The binder covers a mostly helical surface, along with an adjoining loop and the edge of a strand, on a MarR-family DNA-binding transcriptional regulator from Actinomycetes. All structures and binding effects described here come from computation, and none is an experimental observation.

Target sequence: MDLATLMFVSYRAMDERVVRVIRDAGYDVTPAQARIAQRIADDGSRLTDLAQSAQVTKQTASLLVAALEREGIVERVPDPEDGRARLIRLTERGRAASVAAMEVVMGVEKEWAEHLGPELTRDLREALVRLREVTDPYA

Starting minibinder, 93 residues: SNELIITLQSIVALIGLYKEAQARYLILKYLEEAIAELKDKEDKKELKELRKEAKKIFKKYEKGKASKKEVERVLNKLEAHIEKVIAKLEAQQ

Computed backbone of the complex, before any changes:
């Protein structure tokens, strides 16, 4: 099994665990929706900034945000710096979901660390951090 | 003991994600939990002070009134002390 497939399987396992736990807690979101919600700034974010940080098209970001809005996770508010612009902001429900999702991530990482042991876990993290140097085209 | 070390390790991982609002929230939450479980009075005092400093700089960052460098300076101090505490706890096992 090649490295790309190994990384994808691990990534998918994490995402599936997060989504399953979040759905069981009453939040009907997809992995893509959860990931873009994690990028939303405290004061809110412009849709274009979200699309960039989530590395998706503006059209895709718009669809994901609309779904999150239907679930009560986000809301659109006027930008206090420019009242003609809109910011996408987490609701109180959205903040609770985001914290819960992050706690699941930390729990899964703990399980993986117990399986791998502390030395291999540290090396894995360092290797992935170094790989960003050649995989991030905008670094 | 073991849960305390895990909580401290989780804070270190979350420090690397400080640009995300949920991570900043959990750093402060897990610090409060870790402080409550610590028995060493000096480590308790130091981490309480560092948590207060982190909370203050996070508020400034969220308002656009602190640079990434200023936030990272505070978080580097917090991380360094947490690593010392982890090393102490591991040595006691």
């Amino acid at each position: 099994m090649d490295l790309a497939t190994l990384m994808f399987v691990s990534y998918r396992a994490m995402d599936e665990r997060v989504v399953r736990v979040i759905r069981d807690a009453g939040y009907d979101v997809t992995p893509a929706q959860a990931r873009i919600a994690q990028r939303i700034a405290d004061d809110g974010s412009r849709l274009t900034d979200l699309a960039q940080s989530a590395q998706v098209t503006k059209q895709t970001a718009s669809l994901l945000v609309a779904a999150l809005e239907r679930e009560g996770i986000v809301e659109r508010v006027p930008d206090p710096e420019d009242g003609r612009a809109r910011l996408i902001r987490l609701t109180e429900r959205g903040r609770a979901a985001s914290v819960a999702a992050m706690e699941v991530v930390m729990g899964v990482e703990k399980e993986w660390a117990e399986h791998l042991g502390p030395e291999l876990t540290r090396d894995l993290r360092e290797a992935l951090v170094r790989l960003r140097e050649v995989t991030d085209p905008y670094a | 003991s073991n849960e305390l070390i895990i909580t401290l390790q989780s804070i270190v991982a979350l420090i690397g994600l400080y640009k995300e609002a949920q991570a900043r929230y959990l750093i402060l939450k897990y610090l409060e939990e870790a402080i409550a479980e610590l028995k060493d009075k000096e480590d308790k005092k130091e981490l309480k002070e560092l948590r207060k400093e982190a909370k203050k700089i996070f508020k400034k960052y969220e308002k656009g009134k602190a640079s990434k460098k200023e936030v990272e300076r505070v978080l580097n101090k917090l991380e360094a002390h947490i690593e010392k505490v982890i090393a102490k706890l591991e040595a006691q096992q």

Every swap is made in the binder. Each mutant is compared with the parent sequence, meaning the best design up to that point.

## Mutant 1

Together, L14->F, A21->L and Q22->P are predicted to make binding weaker. They enlarge a hydrophobic side chain in helix 1, add bulk to the following loop and put proline at the start of helix 2. Neither this mutant nor the starting design docks reliably, so contacts cannot explain the difference.

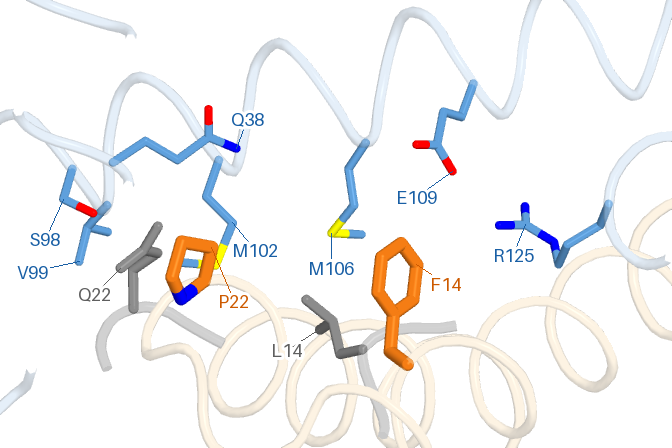
Q22->P and L14->F are shown with target residues including S98, V99, M102 and M106, with old side chains in gray, new ones in orange and the target's residues in blue. The close-ups each come from a single predicted structure, whose polar contacts are dashed; the text goes by what most predictions agree on, which may be fewer bonds.

## Mutant 2

For the S10->V, L14->R and A23->Q variant, we'd expect weaker binding than the parent's. Helix 1 gains a branched side chain and a positive charge, and helix 2 gains an amide. The binding mode remains uncertain, and no single swap can be blamed.

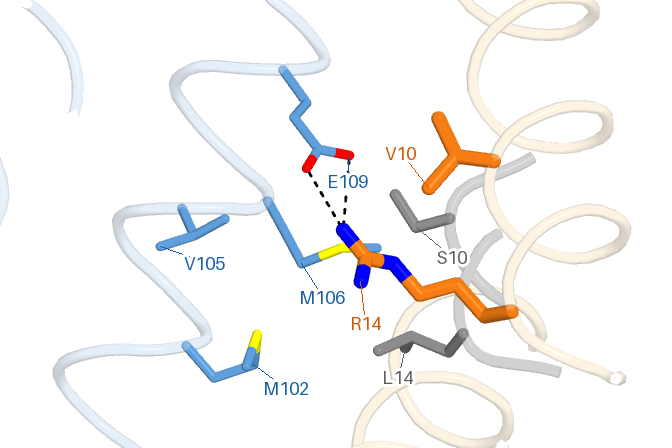
L14->R and S10->V are shown with target M102, V105, M106 and E109.

## Mutant 3

Q22->I probably gives a worse binder, according to the prediction. A hydrophobic side chain replaces an amide at the start of helix 2, but there is no dependable complex from which to read a cause.

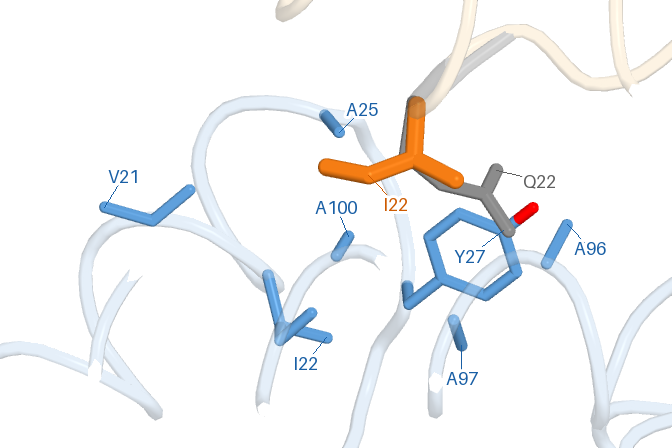
Q22->I is shown with target residues including V21, I22, Y27 and A96, with the old binder overlaid on the new pose.

## Mutant 4

The L26->W variant is compared with the parent, and its computed binding is judged worse. Tryptophan adds considerable bulk to helix 2, though with the placement still unresolved its effect on contacts is unknown.

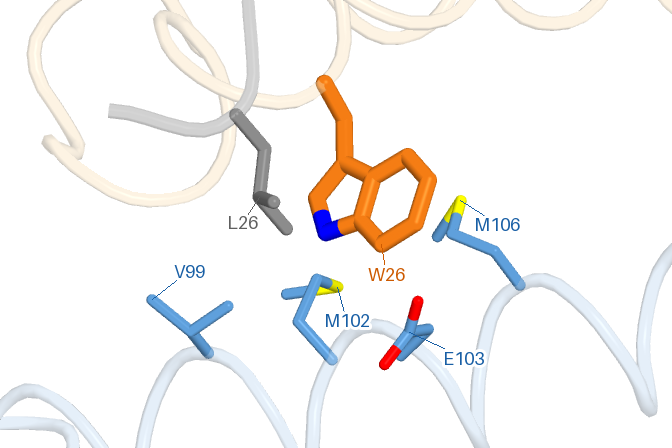
L26->W is shown with target V99, M102, E103 and M106.

## Mutant 5

For A21->S, the predicted verdict is a gain. The binder now adopts a defined position, with its loop residue S21 grazing target D42 and R95. A small hydroxyl may suit these charged neighbors, although such light contact hardly explains the result. This mutant becomes the parent sequence.

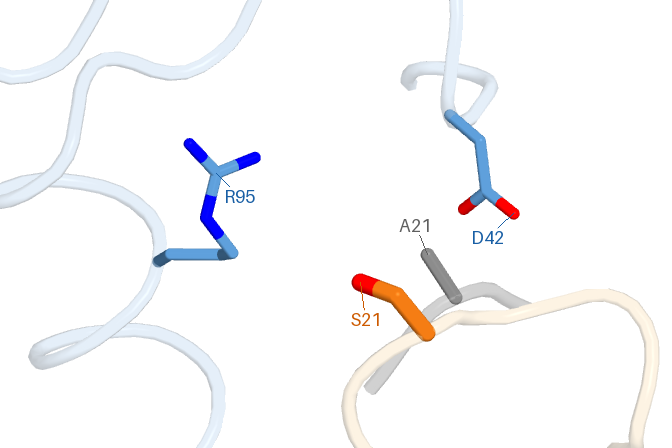
A21->S is shown with target D42 and R95.

## Mutant 6

A13->G makes modelled binding weaker. Alanine in helix 1 brushes target M106 and R125, whereas glycine keeps only the R125 contact. The lost methyl group and glycine's poor helix propensity may both contribute.

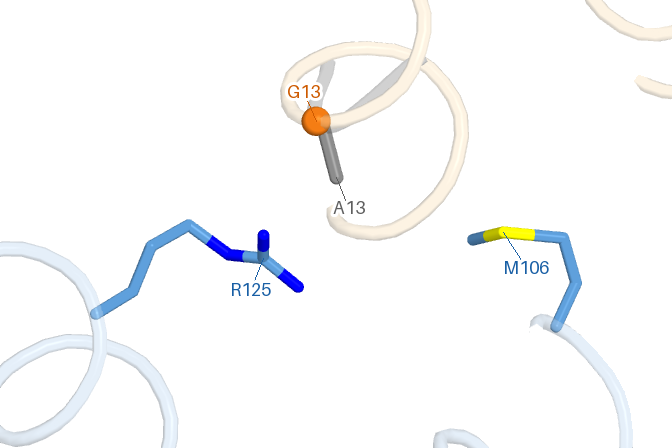
A13->G is shown with target M106 and R125.

## Mutant 7

With Q9->N, E20->D and I86->M, we'd expect binding to be far weaker than the parent's. Binder Q9 in helix 1 and I86 in helix 4 have no persistent target contacts, but E20 in the loop forms a salt bridge with target R39. The mutant no longer docks reliably. Shortening E20 is the natural suspect, though this mutant does not isolate it.

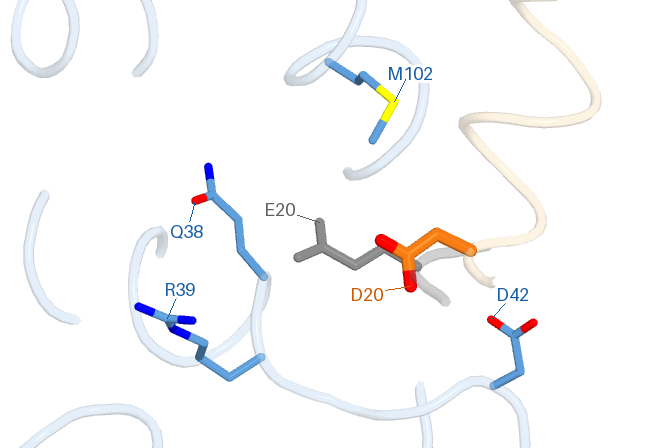
E20->D is shown with target Q38, R39, D42 and M102.

## Mutant 8

S21->D is predicted to give a much worse binder. Serine sits lightly against target D42 and R95, and with aspartate the defined binding mode disappears. Repulsion from D42 plausibly outweighs any attraction to R95.

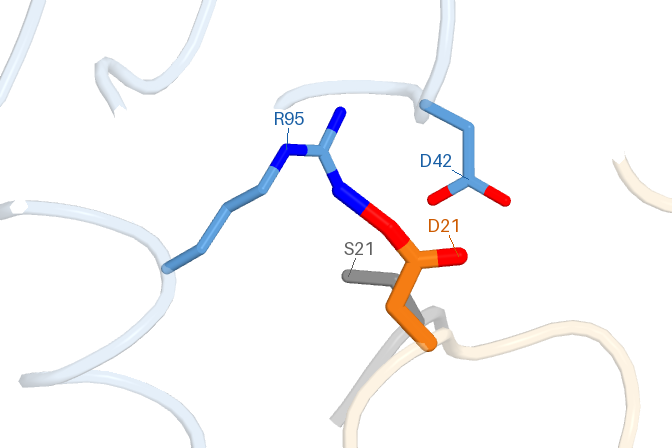
S21->D is shown with target D42 and R95.

## Mutant 9

Set against the parent, the Q22->Y variant is judged far worse in computed binding. Glutamine rests against target S98, V99 and M102, while tyrosine leaves the binder without a reliable placement. A large, rigid ring may not fit this spot.

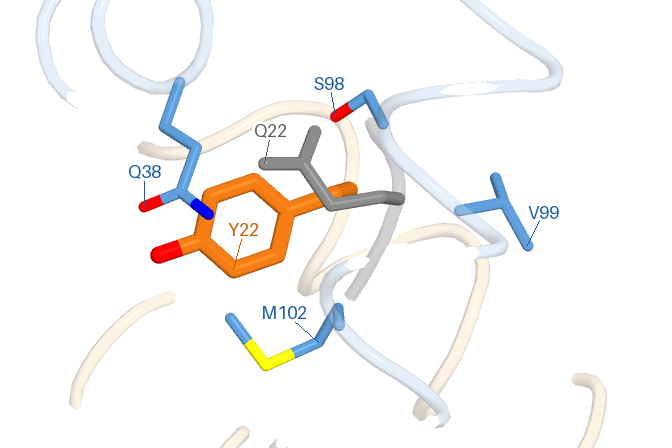
Q22->Y is shown with target Q38, S98, V99 and M102.

## Mutant 10

For E20->D alone, the predicted verdict is a large loss. The parent's salt bridge to target R39 goes, along with any dependable docking, so this swap is enough to account for mutant 7. Aspartate keeps the charge but is one methylene shorter, and it may fail to reach R39 or may alter the loop's shape.

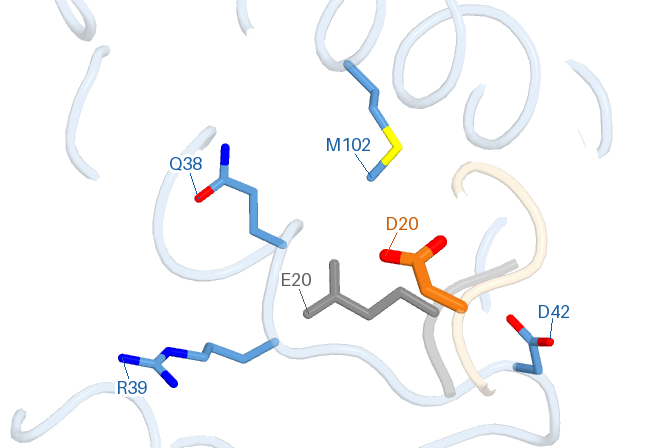
E20->D is shown with target Q38, R39, D42 and M102.

## Mutant 11

S10->L is predicted to make binding much stronger. Serine in helix 1 only skims target M106, while leucine lightly reaches E109 and K110 as well. Binder N2 and I5 now lie against target P118, and binder Q9 hydrogen-bonds to that proline's backbone. The longer nonpolar side chain may help seat the whole helix. The swap is carried forward.

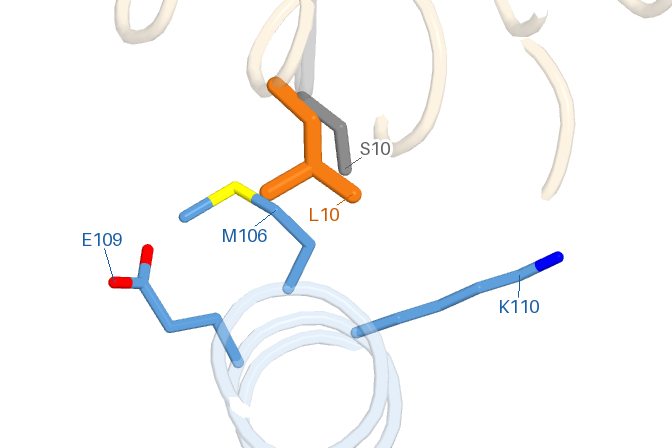
S10->L is shown with target M106, E109 and K110.

## Mutant 12

For the E20->P, S21->M and A23->Y variant, we'd expect stronger binding than the parent's. Both loop positions lose their target contacts, including the salt bridge to R39, which is therefore dispensable in this setting. In helix 2, alanine meets only target M102, whereas tyrosine spreads over S98, V99 and M102.

Binder L10 and L17 now pack against target M106 and M102, respectively, and binder K19 hydrogen-bonds to the backbone of target I40. Binder Q22 leaves target V99 and M102, and binder R24 loses its salt bridge to target D42. Broader hydrophobic coverage may outweigh these losses, but the swaps are not separated. All three enter the parent sequence.

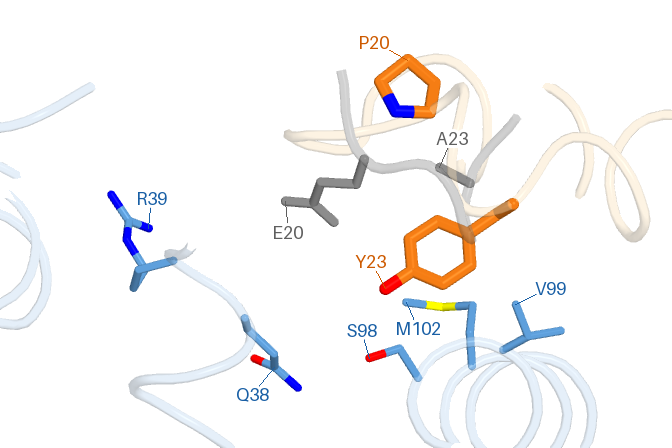
A23->Y and E20->P are shown with target Q38, R39, S98, V99 and M102.

## Mutant 13

Q9->S is probably a neutral change for predicted binding. Serine in helix 1 gives up glutamine's packing and hydrogen bond with target P118. Binder L26 gains contact with target V99, while binder L10 loses target K110. The Q9 hydrogen bond thus appears to add little, and the parent is retained.

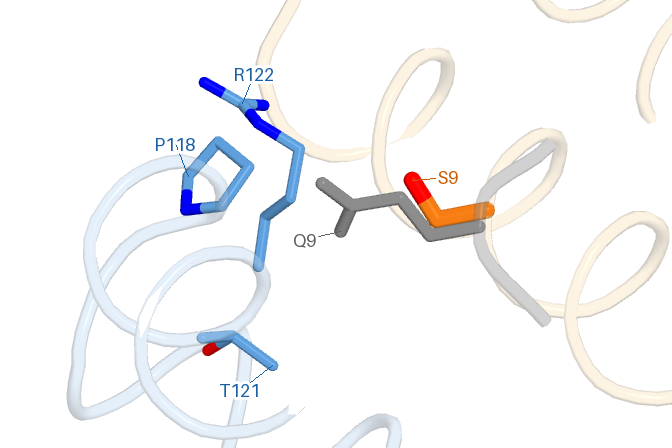
Q9->S is shown with target P118, T121 and R122.

## Mutant 14

The I5->P, Y30->F and E90->Q variant is judged about equivalent to the parent in modelled binding. Position 5 still meets target P118, and the ring at position 30 in helix 2 still lies on target M106, suggesting that its hydroxyl is unnecessary. In helix 4, the salt bridge from E90 to target R122 gives way to faint contact with target E119 and R122. Binder Q9 shifts its packing from P118 to R122 and hydrogen-bonds to that arginine's backbone, perhaps compensating. None of these swaps is kept.

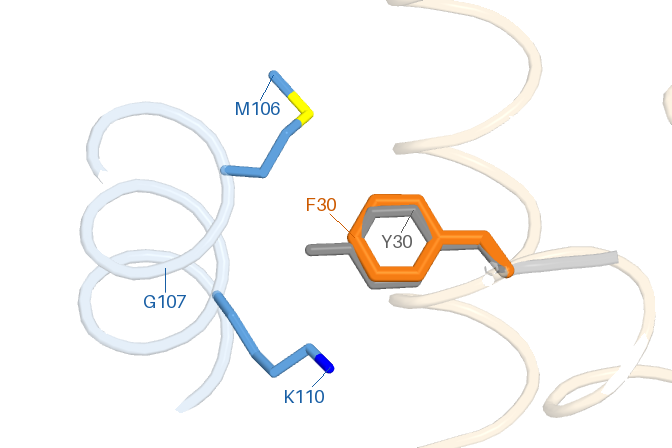
Y30->F is shown with target M106, G107 and K110.

## Mutant 15

For Y18->G with Y25->E, the predicted verdict is a gain. Glycine in the loop forfeits only marginal contact with target Q38 and R39. In helix 2, a tyrosine that grazes target V99 becomes a glutamate that forms a salt bridge with target R95.

The backbones of binder M21 and Q22 now hydrogen-bond to target D42, and binder K19 leaves D42 and bonds to the backbone of target Q38. Charge pairing and a more pliable loop may both help. The two swaps are carried forward.

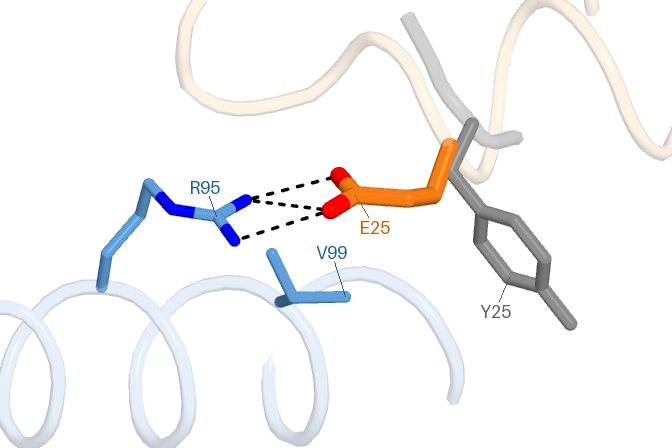
Y25->E is shown with target R95 and V99.

## Mutant 16

Together, L4->A, Q22->I and A54->V make computed binding stronger. Position 4 in helix 1 and position 54 in helix 3 have no lasting target contacts before or after. Binder I22 retains the backbone hydrogen bonds to target D42 and R95 and the packing on target L90. It loses glutamine's hydrogen bond to target S98 but adds packing against D42 and R95.

Binder Y23 trades its hydrogen bond to S98 for packing, binder Y61 hydrogen-bonds to target D43, and binder E3 is no longer close to the like-charged target E114. Q22->I alone is unfavorable in mutant 3, so the remodelled loop may now suit it, or the other swaps may carry the gain. All three join the parent sequence.

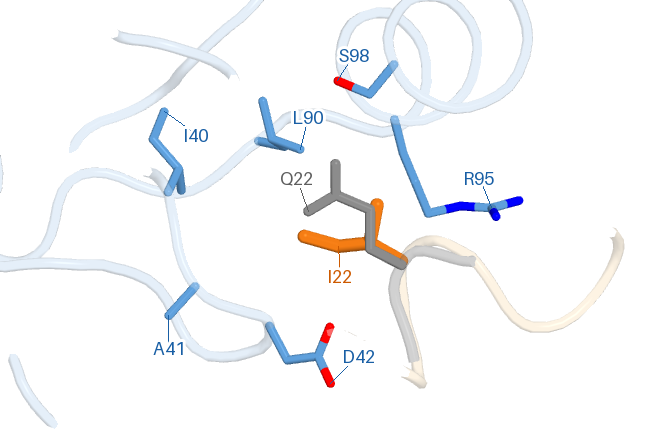
Q22->I is shown with target I40, A41, D42, L90, R95 and S98.

## Mutant 17

For the I6->W variant, we'd expect far weaker binding than the parent's. Isoleucine in helix 1 nestles among target K110, A113, E114 and P118. Tryptophan keeps K110 and A113 and reaches E109, but loses E114 and P118. Binder I5 also leaves P118, and binder L10 leaves K110, suggesting that the large ring displaces the helix.

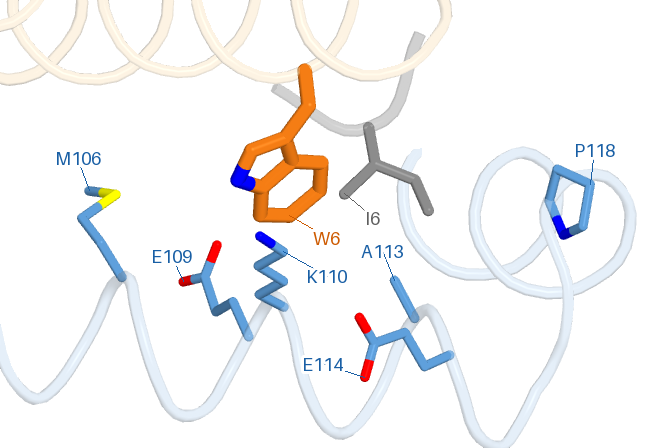
I6->W is shown with target M106, E109, K110, A113, E114 and P118.

## Overall design and target preferences

The best design is mutant 16, which has a confidently modelled interface and is predicted to bind far better than the starting design.

Its sequence is: SNEAIITLQLIVALIGLGKPMIYRELILKYLEEAIAELKDKEDKKELKELRKEVKKIFKKYEKGKASKKEVERVLNKLEAHIEKVIAKLEAQQ

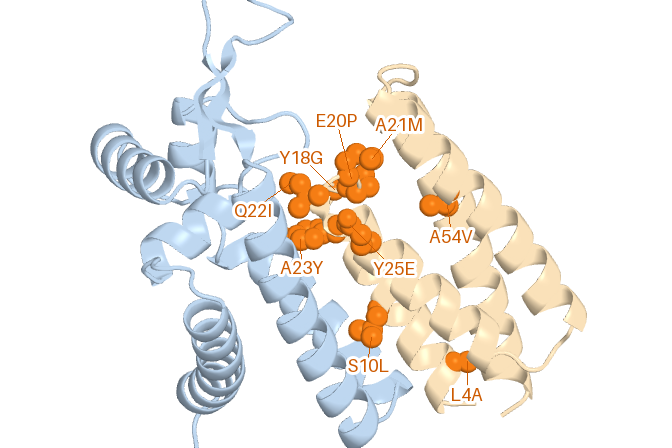
The whole final complex is shown with the target in pale blue, the binder in pale orange and the side chains that differ from the start as orange spheres.

The predictions favor hydrophobic coverage along the target's helical face, from V99 through M102 and M106 to P118. Binder helix 1 supplies medium-sized aliphatic side chains at I6, L10, L14 and L17, with the clearest evidence for isoleucine at 6 and leucine at 10. Helix 2 adds Y23, L26 and an aromatic ring at 30, while I22 lies against target D42, L90 and R95.

Around this patch, the favored design hydrogen-bonds to target Q38, D42 and D43 through binder K19, the backbone at 21 and 22, and Y61. Binder E25, K29, E33 and E90 pair with target R95, E103, K110 and R122, respectively, although none of these salt bridges is tested alone. Binder R24 remains near target R95, a possible source of repulsion.

In the backgrounds tested, the predictions disfavor large rings at binder positions 6, 22 and 26, glycine at 13, and aspartate at 20 or 21.